User: The target's exposed strands pose a mixed chemical problem. Acidic side chains sit beside greasy ones, with threonines and a histidine close by, so a binder has to answer negative charge and still cover oily surface. The target is a Coenzyme Q-binding protein COQ10 START domain-containing protein from Pseudomonadota, and the binder is a nanobody.
Target sequence: MEFEKEVLFPYPAQPIYELVLDIERYPEFLPWVAGATVLERFDDHLTAELVADLKGFRQAFQTVDRFAPHQIIEIRLLNGPFKFLEAVWTFTPKGEGTMVHFSIAFEFSSRLLSMTAGPLFLKAAQMMVDEFLQRARLTLGPVSHPPS
Starting nanobody sequence: QVQLVESGGGSVQAGGSLRLSCAASGRTGRLKAMAWFRQAPGKERENVAVIRLKDGSTYYAESVKGRFTISRDNAKNTVYLQMNSLKPEDTAVYYCAAALAIVVNYGGEIHYFYWGQGTQVTVSS

Computed backbone of the complex, before any changes:
């Protein structure tokens, strides 16, 4: 299963990037995230555990997230019920805003999970960028004074 | 899931030519760019050339400009590196890499999600 989306955010890249990388806050605004914990943090990567709640079906998985500040977050599966989970966020300045691109591909490790949890996880992924835009509007507010 | 397989490496005398190939297989539809990197013994891996898959635009490291050409075969998801006027300094393991996103910094390894196993190029003086 695959999905990608690109949306212009009316904010600089840095605060959007930080919002996406602040993984432990995901349960506050992503309805399908029941838990999120940073396990280890380094200068250019981190490991995390996420607990997805897909209409009461809970799945824990772990990721390694590699990043270059304010530009890219690359996400790979470390452990979980997937054959693979691969995602990338990019943050490209565009005028006084940022073009945010999200791309994800995944497949559950069993046919049963693919038929049951698969469509629900895909729907959660499809909502991802719009949920972050809404969170950005609530936490960053109106566009701050752009650098001249 | 994408697999990258390099081929075409080998030994050649200085001034000679080699052509490397990188075949991409699997779910290639999300790929946005492909690149060649190289790593000489005791040195860090460095970007050599990049091609954007949407429009075919290219980037080259300064050390190879005018000597190396990156190209692709759209029908087969294959990328090539034509290496001419080879020097002993070009001796390295050459890696194919593929990106899921377009970024402004082509030289950063984090921008490349998939990597091949590498092919050895040896240029003797």
């Amino acid at each position: 299963m695959e999905f990608e989306k690109e949306v212009l955010f009316p904010y600089p890249a840095q605060p959007i990037y930080e919002l996406v990388l602040d993984i432990e806050r995901y349960p506050e605004f992503l309805p399908w995230v029941a838990g999120a914990t940073v396990l280890e943090r380094f200068d250019d990567h981190l490991t995390a555990e996420l607990v997805a709640d897909l209409k009461g079906f809970r799945q824990a998985f772990q990721t390694v997230d590699r990043f270059a500040p304010h530009q890219i977050i690359e996400i790979r599966l470390l452990n979980g019920p997937f054959k693979f989970l691969e995602a990338v966020w990019t943050f490209t300045p565009k005028g006084e805003g940022t073009m945010v691109h999200f791309s994800i591909a995944f497949e559950f490790s069993s046919r049963l999970l693919s038929m049951t949890a698969g469509p629900l996880f895909l729907k959660a992924a499809q909502m991802m960028v719009d949920e972050f835009l809404q969170r950005a509007r609530l936490t960053l507010g109106p566009v701050s004074h752009p650098p001249s | 899931q994408v697999q990258l397989v390099e081929s075409g490496g080998g030994s050649v005398q200085a001034g000679g030519s080699l052509r490397l190939s990188c075949a991409a297989s699997g779910r290639t539809g999300r790929l946005k760019a492909m690149a060649w990197f190289r790593q000489a013994p005791g040195k860090e891996r460095e970007n050599v050339a990049v091609i954007r898959l949407k429009d075919g635009s290219t980037y080259y490291a300064e050390s190879v400009k005018g000597r190396f050409t990156i190209s692709r075969d759209n029908a087969k998801n294959t990328v090539y590196l034509q290496m001419n006027s080879l020097k002993p300094e070009d001796t390295a393991v050459y890696y194919c890499a593929a990106a899921l996103a377009i970024v402004v910094n082509y030289g950063g390894e984090i921008h490349y999600f998939y990597w091949g196993q590498g092919t050895q190029v040896t240029v003797s003086s």
What holds them together at the outset?

Reply: Every structure and every binding outcome discussed here comes from a prediction model; none was measured. Residues are numbered straight along each chain, not by an antibody scheme.

In the starting model, the binder's first loop supplies positive charge: Arg27 pairs with target Glu2 and Glu107, Arg30 with Glu86, and Lys32 with Glu4. The long third loop covers the greasier part. Its Leu100 rests on target Val88, Ile110 and His111 on Ile72, and Phe113 on Glu74, Ile75, Arg76 and Glu86, while Tyr114 hydrogen-bonds to Glu86.

User: Take two changes in the third loop: Val103 to Thr, which sits near target Ile72 and Thr90, and His111 to Phe, on Ile72. Keep or toss, binding-wise?

Reply: Keep both; predicted binding improves by a large margin. Phe111 still covers Ile72 and now reaches Gln71, while Thr103 goes from grazing the surface to resting on Thr90. A plausible reason is that phenylalanine suits greasy Ile72 better than the more polar histidine, but the two changes came together and can't be credited separately. Both enter the working design.

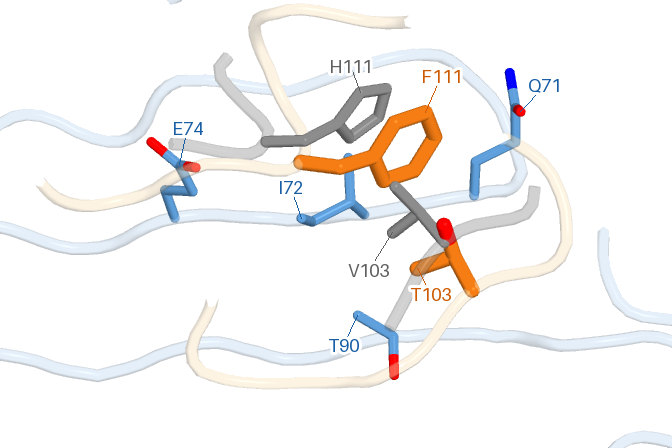
His111 to Phe and Val103 to Thr beside target Gln71, Ile72, Glu74 and Thr90, with the old side chains gray, the new ones orange and the target's residues blue. Each close-up shows one of several predicted models, with close polar atoms joined by dashes; only those that persist from model to model count as bonds in the text.

User: What happens to binding of the target when the binder carries Asp55 to Ser in the second loop, plus Leu100 to Ile, Val104 to Gly and Ile110 to Val in the third?

Reply: Binding probably improves, by a clear step, so all four changes carry forward. Position 55 touches nothing before or after. Ile100 stays on target Val88, and Gly104 still only grazes Thr92. Val110 gives up Arg66 and Glu74, keeps Ile72 and gains Ala68. Nearby, Ile102 now forms backbone hydrogen bonds to Thr90 and His101. Those bonds may explain the gain, though not which change brought them.

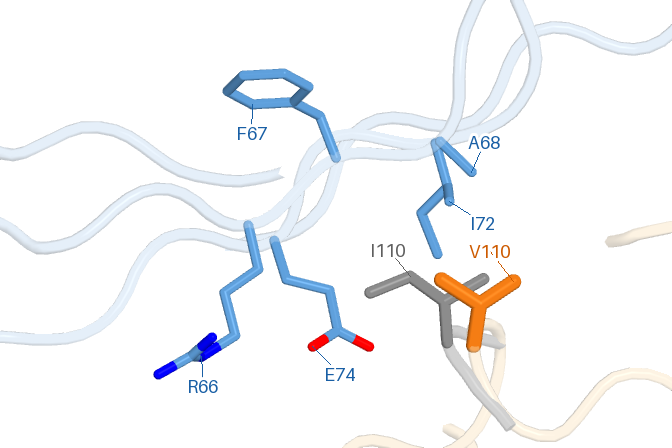
Ile110 to Val, with target Arg66, Phe67, Ala68, Ile72 and Glu74.

User: I hope you don't mind my asking, but does pairing Arg30 to Gly, in the first loop, with Ile102 to Leu reduce how well the binder holds onto the target?

Reply: Yes, the predicted hold is much reduced, and the working design stays as it was. Arg30 had paired with target Glu86, hydrogen-bonded to Ser103 and rested on Glu2, Ile104 and Ala105; Gly30 touches nothing. Leu102 keeps its backbone bonds to Thr90 and His101, losing only the contact with Glu6. The missing arginine is the likelier cause, since glycine has no side chain to replace it.

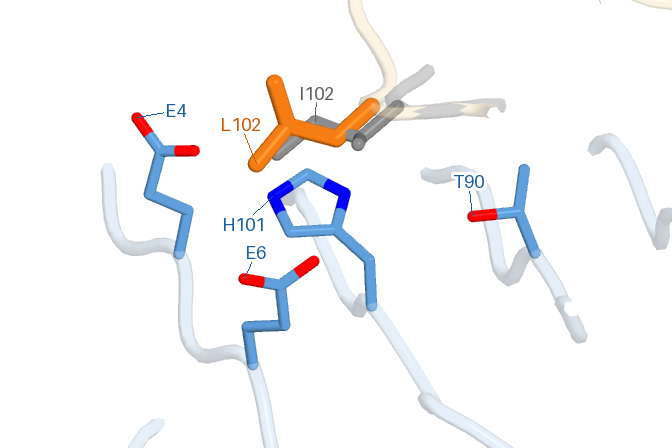
Ile102 to Leu, with target Glu4, Glu6, Thr90 and His101.

User: Could Phe111 to Leu, Tyr112 to Arg and Phe113 to Met, three neighbours in the third loop, cost the binder some of its grip on the target?

Reply: Yes, the grip is expected to loosen severely, and the changes are dropped. In the working design Phe111 lies on target Gln71 and Ile72, Tyr112 only brushes Glu74 and Arg76, and Phe113 covers Glu74, Arg76 and Glu86. The model can't place this variant with confidence, so there are no new contacts to read. Losing two aromatic rings at once may be part of it.

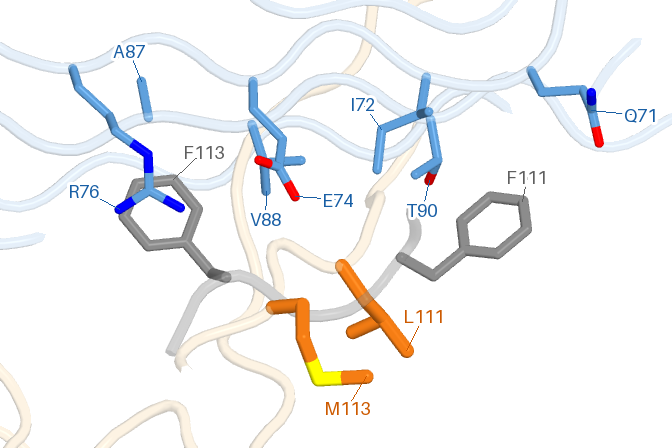
Phe111 to Leu and Phe113 to Met, laid onto the earlier design's pose near target Gln71, Ile72, Glu74, Arg76, Ala87, Val88 and Thr90.

User: Gly104 to Val with Val110 to Ile: keep or toss, binding-wise?

Reply: Toss; predicted binding worsens, by a clear but not drastic amount. Both new side chains actually touch more: Val104 rests on target Thr92, and Ile110 adds Arg66 and Phe67 to Ala68 and Ile72. But Ile102 loses its backbone bonds to Thr90 and His101, which may outweigh that. Since this variant restores the starting residues at both positions, it suggests that Gly104 and Val110, as a pair, helped the working design.

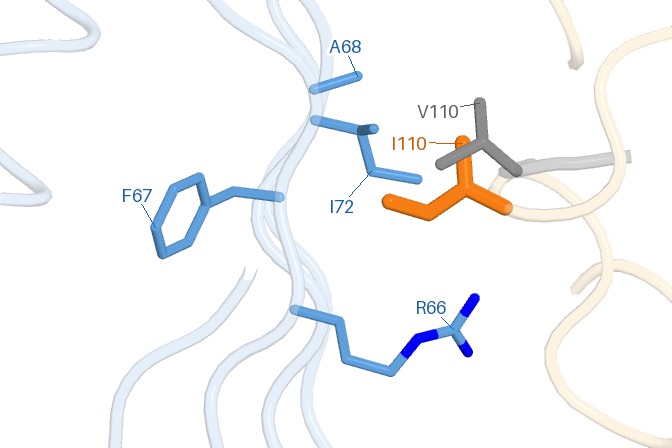
Val110 to Ile, with target Arg66, Phe67, Ala68 and Ile72.

User: What happens to binding of the target when the binder carries Arg30 to Phe and Lys32 to Thr in the first loop, with Gly104 to Ser and Phe113 to Leu in the third?

Reply: Binding probably deteriorates, and badly, so the working design is unchanged. Two positive charges disappear: Arg30, paired with target Glu86, and Lys32, paired with Glu4. Neither phenylalanine nor threonine can form a salt bridge, which is a likely reason. The complex is not predicted confidently, so the four changes can't be told apart.

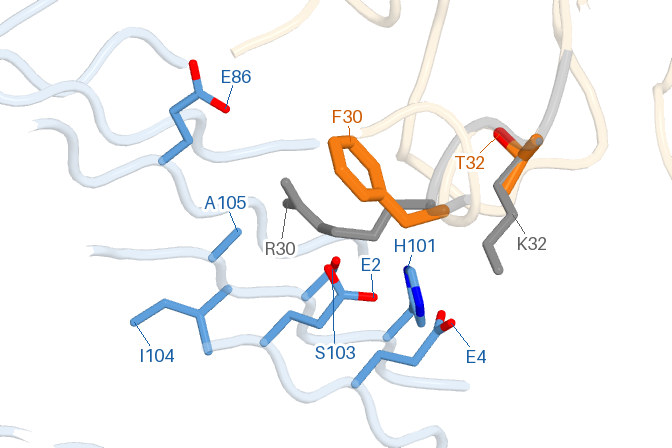
Arg30 to Phe and Lys32 to Thr, laid onto the earlier design's pose near target Glu2, Glu4, Glu86, His101, Ser103, Ile104 and Ala105.

User: I hope you don't mind my asking, but does swapping two neighbours, Phe113 to Tyr and Tyr114 to Phe, reduce how well the binder holds onto the target?

Reply: Yes, the modelled hold drops sharply, and neither change is kept. Tyr114 had hydrogen-bonded to target Glu86. Phe114 is similar in size but has no hydroxyl to do that, a probable part of the loss. Phe113 had rested on Glu74, Arg76 and Glu86; what Tyr113 does there is unknown, because the model gives no trustworthy placement.

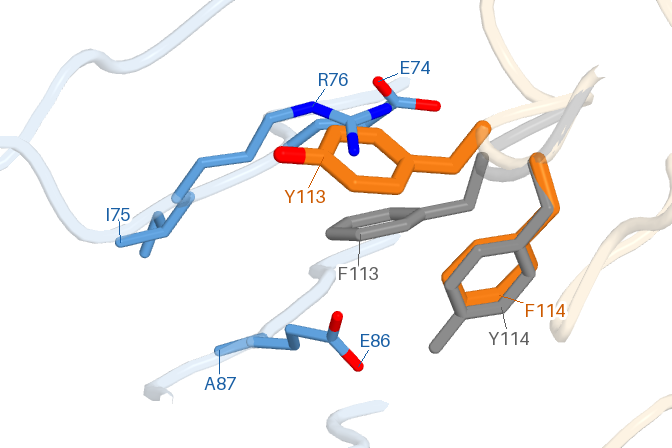
Phe113 to Tyr and Tyr114 to Phe, laid onto the earlier design's pose near target Glu74, Ile75, Arg76, Glu86 and Ala87.

User: Could Lys32 to Arg, facing target Glu4, together with Val110 to Ala, over Ala68 and Ile72, cost the binder some of its grip?

Reply: Yes, the grip is predicted to loosen greatly, and both changes are set aside. Arg32 keeps the salt bridge to Glu4. Ala110, by contrast, hardly meets Ala68 and Ile72, probably because it is too small to cover them. Ile102 also loses its backbone bond to Thr90, and Tyr114 no longer rests on Glu86. The contacts point to alanine more than arginine, without proving it.

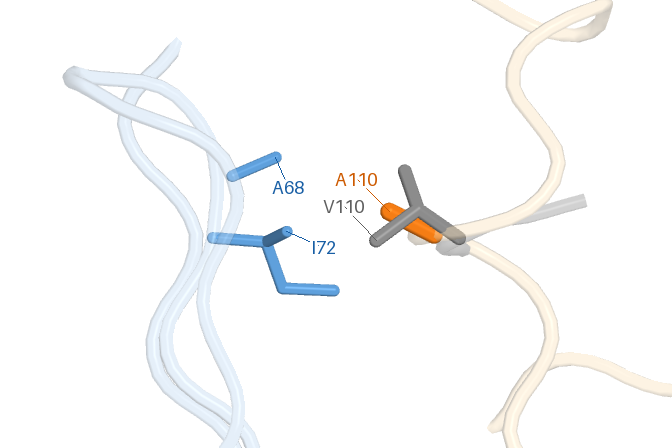
Val110 to Ala, with target Ala68 and Ile72.

User: Arg30 to Ala, Ile100 to Met, Val110 to Ile and Tyr114 to Arg: keep or toss, binding-wise?

Reply: Toss; binding is expected to worsen dramatically. The working design uses Arg30 and Tyr114 on target Glu86, Ile100 on Val88, and Val110 on Ala68 and Ile72. Ala30 has no charge to offer Glu86, one likely weakness. With four changes and no confident pose, the blame can't be divided further.

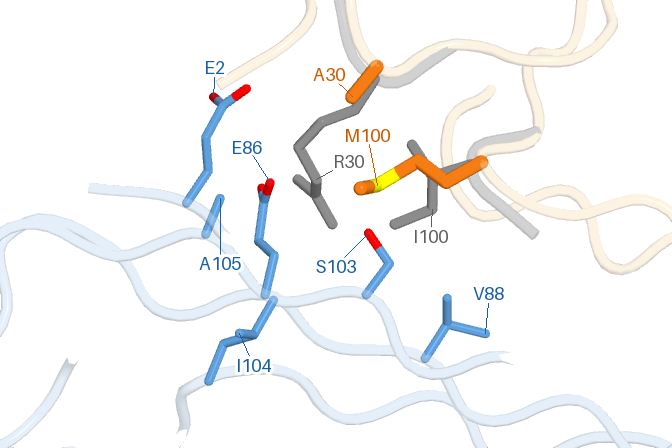
Arg30 to Ala and Ile100 to Met, laid onto the earlier design's pose near target Glu2, Glu86, Val88, Ser103, Ile104 and Ala105.

User: What happens to binding of the target when the binder carries Arg30 to Phe, Ile100 to Leu, Phe111 to Thr and Phe113 to Leu?

Reply: Binding probably deteriorates by a wide margin, and the working design stands. Thr111 is smaller and more polar than the phenylalanine on target Gln71 and Ile72, and Phe30 removes the charge facing Glu86. Either could contribute. Leu100 is the starting residue returning over Val88. The model doesn't settle on a reliable complex, so none of the four is isolated.

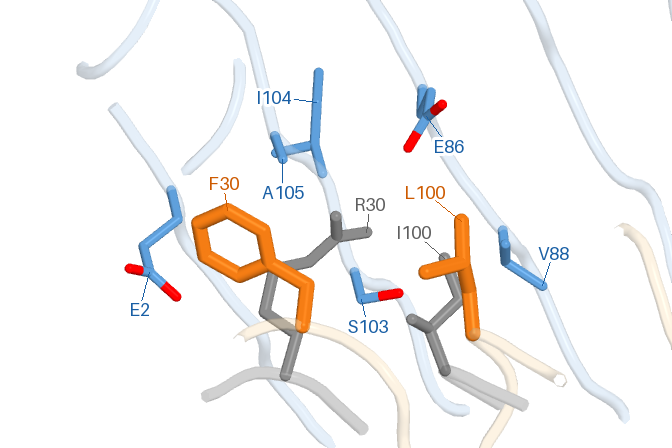
Arg30 to Phe and Ile100 to Leu, with target Glu2, Glu86, Val88, Ser103, Ile104 and Ala105.

User: I hope you don't mind my asking, but do Gly104 to Thr, Phe113 to Pro and Tyr114 to Trp, all in the third loop, reduce how well the binder holds onto the target?

Reply: Yes, the predicted hold is heavily reduced, and none of the three is adopted. Phe113 also makes a backbone hydrogen bond to target Arg76. Proline restricts the backbone, so it may disturb that stretch. Gly104 had only grazed Thr92, while Tyr114 had bonded to Glu86. No confident arrangement emerges to show what replaces these contacts.

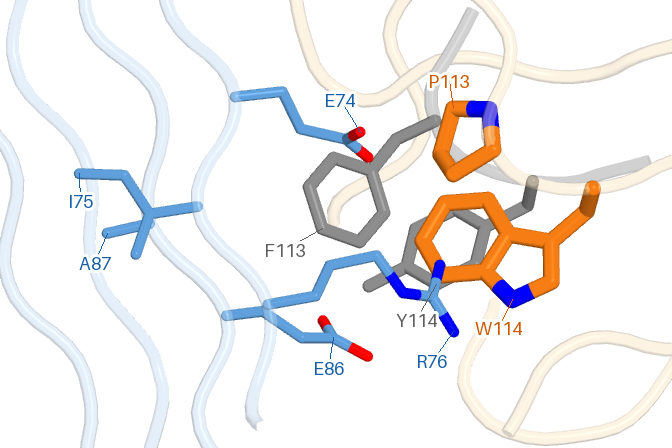
Phe113 to Pro and Tyr114 to Trp, with target Glu74, Ile75, Arg76, Glu86 and Ala87.

User: Could Lys32 to Arg, Gly104 to Ser, Phe111 to Tyr and Phe113 to Ala cost the binder some of its grip on the target?

Reply: Yes, the modelled grip loosens substantially, so these changes go no further. Arg32 keeps its salt bridge to Glu4, and Ser104 still just grazes Thr92. Tyr111 stays on Ile72 and trades Gln71 for Thr90. Ala113 keeps the backbone bond to Arg76 but loses the side-chain contacts with Glu74, Arg76 and Glu86. That loss of bulk is the clearest suspect, though not an isolated one.

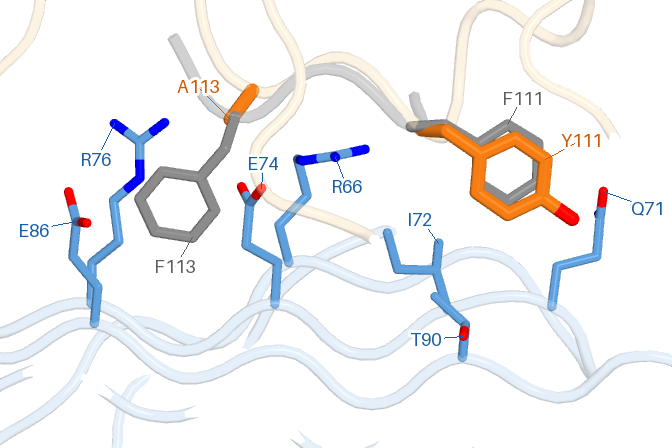
Phe113 to Ala and Phe111 to Tyr, with target Arg66, Gln71, Ile72, Glu74, Arg76, Glu86 and Thr90.

User: Ile102 to Ser, Gly104 to Asp and Phe113 to Gln: keep or toss, binding-wise?

Reply: Keep; predicted binding improves by a clear step, and all three join the working design. Gln113 hydrogen-bonds to target Glu74, rests on Glu74 and Val88, and retains the backbone bond to Arg76. Asp104 now rests on Thr92. Ser102 keeps its backbone bond to Thr90 but loses the one to His101 and the contact with Glu6. Gln113's polar side chain, suited to an acidic neighbour, may be the main benefit, but the three arrived together.

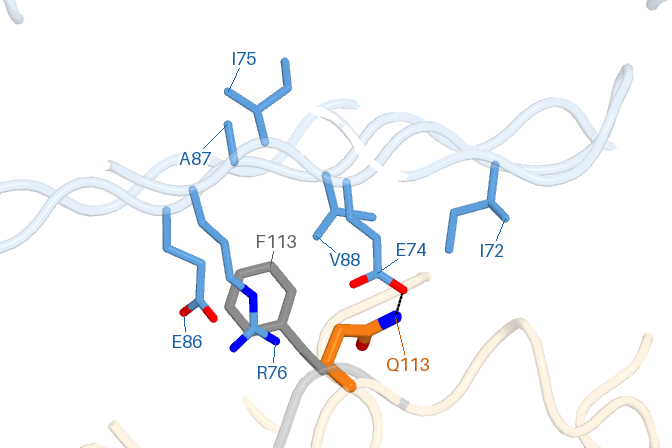
Phe113 to Gln, with target Ile72, Glu74, Ile75, Arg76, Glu86, Ala87 and Val88.

User: What happens to binding of the target when the binder carries Ile100 to Arg, over Glu86 and Val88, and Phe111 to Arg, over Gln71, Ile72 and Thr90?

Reply: Binding probably deteriorates severely, and both are rejected. The arginines do find partners, Arg100 at target Ser103 and Arg111 at Gln71, but contact with Val88 and Ile72 is gone from these positions. Charged side chains are a poor match for greasy surface, a likely reason. Arg30 also shifts its salt bridge from Glu86 to Glu2 and Glu4 and loses its bond to Ser103.

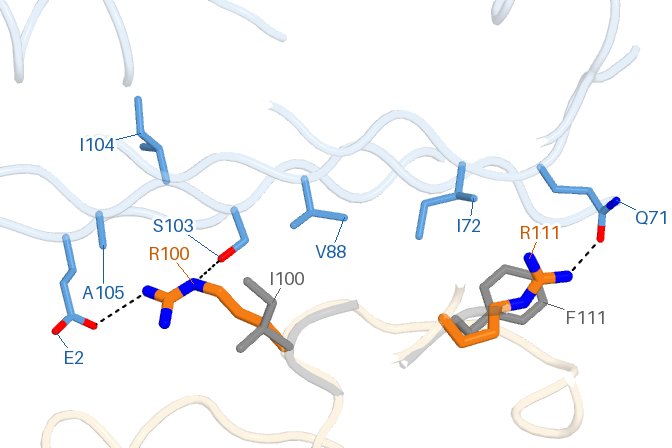
Ile100 to Arg and Phe111 to Arg, with target Glu2, Gln71, Ile72, Val88, Ser103, Ile104 and Ala105.

User: I hope you don't mind my asking, but do Arg52 to Ile, in the second loop, Ser102 to Ile and Asp104 to Gln reduce how well the binder holds onto the target?

Reply: Yes, the hold is predicted to weaken, plainly rather than drastically, so the working design keeps its residues. The contacts explain little. Position 52 touches nothing either way, Ile102 keeps the backbone bond to target Thr90 and the contact with His101, and Gln104 stays on Thr92. The visible losses are elsewhere: Ile100 leaves Glu86, and Gln113 leaves Val88.

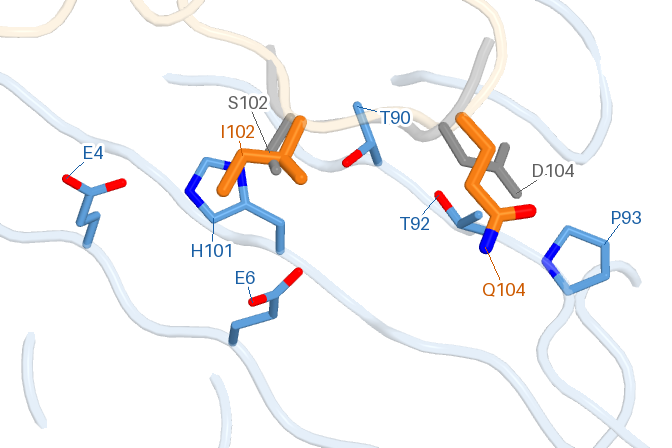
Ser102 to Ile and Asp104 to Gln, with target Glu4, Glu6, Thr90, Thr92, Pro93 and His101.

User: Could Ile100 to Trp, Phe111 to Ile and Tyr114 to His cost the binder some of its grip on the target?

Reply: Yes, the expected grip loosens greatly, and nothing is carried forward. Trp100 spreads over target Glu74, Glu86, Ala87 and Val88, but the binder shifts as a whole. Ile111 barely reaches Ile72 and Thr90, His114 loses Glu86, and Gln113 loses its backbone bond to Arg76. More contact at one position apparently doesn't repay the losses around it, perhaps because tryptophan is so bulky.

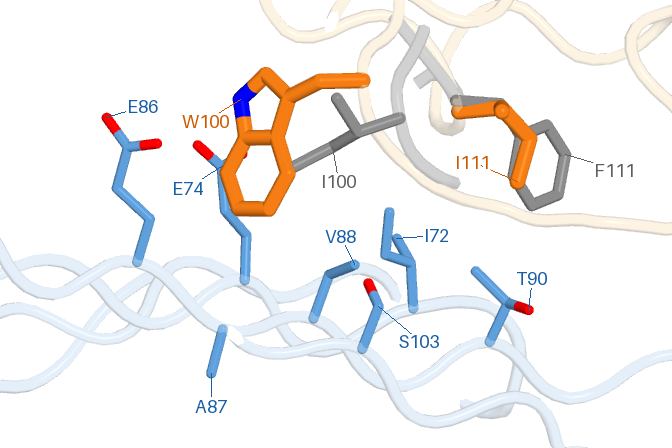
Ile100 to Trp and Phe111 to Ile, with target Ile72, Glu74, Glu86, Ala87, Val88, Thr90 and Ser103.

User: Ile100 to Pro with Thr103 to Tyr, which would replace a residue just grazing Thr92: keep or toss, binding-wise?

Reply: Toss; binding is predicted to worsen by a large margin. Ile100 had covered target Glu86 and Val88. Proline is smaller and stiffens the backbone, which may upset the loop, but Tyr103 is a big addition too. Without a dependable pose, the contacts can't decide between them.

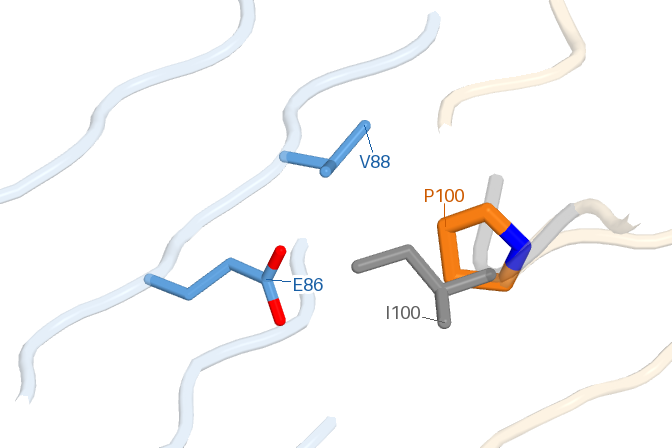
Ile100 to Pro, laid onto the earlier design's pose near target Glu86 and Val88.

User: What happens to binding of the target when the binder carries Arg27 to Leu and Arg30 to Lys in the first loop, with Thr103 to His and Phe111 to His in the third?

Reply: Binding probably deteriorates sharply, so the working design is left alone. Arg27 now rests only on target Phe84, while Arg30 pairs with Glu86 and bonds to Ser103. Lys30 keeps the positive charge, so lost charge there can't be the explanation. His111, more polar than phenylalanine, may suit Ile72 less well. The model offers no confident placement to test that.

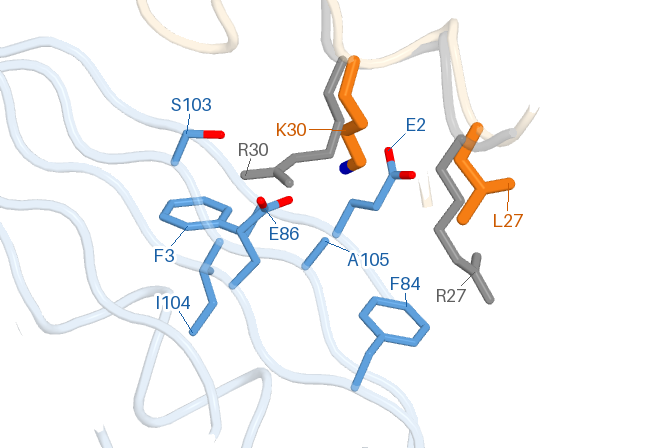
Arg30 to Lys and Arg27 to Leu, laid onto the earlier design's pose near target Glu2, Phe3, Phe84, Glu86, Ser103, Ile104 and Ala105.

User: Which design stands at the end, and what does this target want from a binder?

Reply: The best design is the one reached with Ser102, Asp104 and Gln113, which also carries Ser55, Ile100, Thr103, Val110 and Phe111. It is predicted to bind far better than the start.
Final nanobody sequence: QVQLVESGGGSVQAGGSLRLSCAASGRTGRLKAMAWFRQAPGKERENVAVIRLKSGSTYYAESVKGRFTISRDNAKNTVYLQMNSLKPEDTAVYYCAAAIASTDNYGGEVFYQYWGQGTQVTVSS

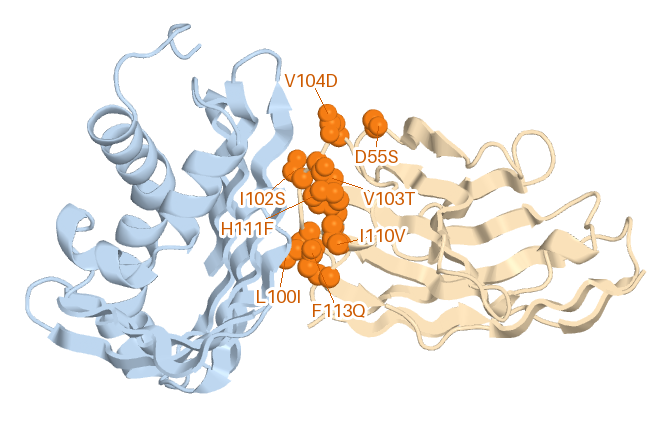
The whole final complex, with the target pale blue, the binder pale orange and the side chains that differ from the start as orange spheres.

The predictions favor positive charge in the first loop, against the target's acidic strands. Arg30 serves Glu86 and Ser103, and every variant that replaces it, even with lysine, fares far worse, though always alongside other changes. Lys32 pairs with Glu4; arginine preserves that bridge, but its own effect is never isolated.

In the third loop, they favor mid-sized greasy side chains where the target is greasy: Ile100 over Val88 and Val110 over Ala68 and Ile72. Phe111, over Ile72, is best left aromatic and free of charge, though tyrosine there is tested only in a poor combination. At 113, glutamine reaches Glu74 while the backbone holds Arg76; the other replacements tried all sit in losing variants. Tyr114 is worth keeping for its bond to Glu86. Position 102 works mainly through its backbone, so a small serine is enough, and Asp104 fits beside Thr92.

What to avoid is arginine over the greasy patch, alanine where Val110 sits, and proline at 100 or 113, with the caution that each was tried in company. Added contact is no guarantee either: Trp100, and Val104 with Ile110, touch more of the target, yet their variants are predicted to bind less well.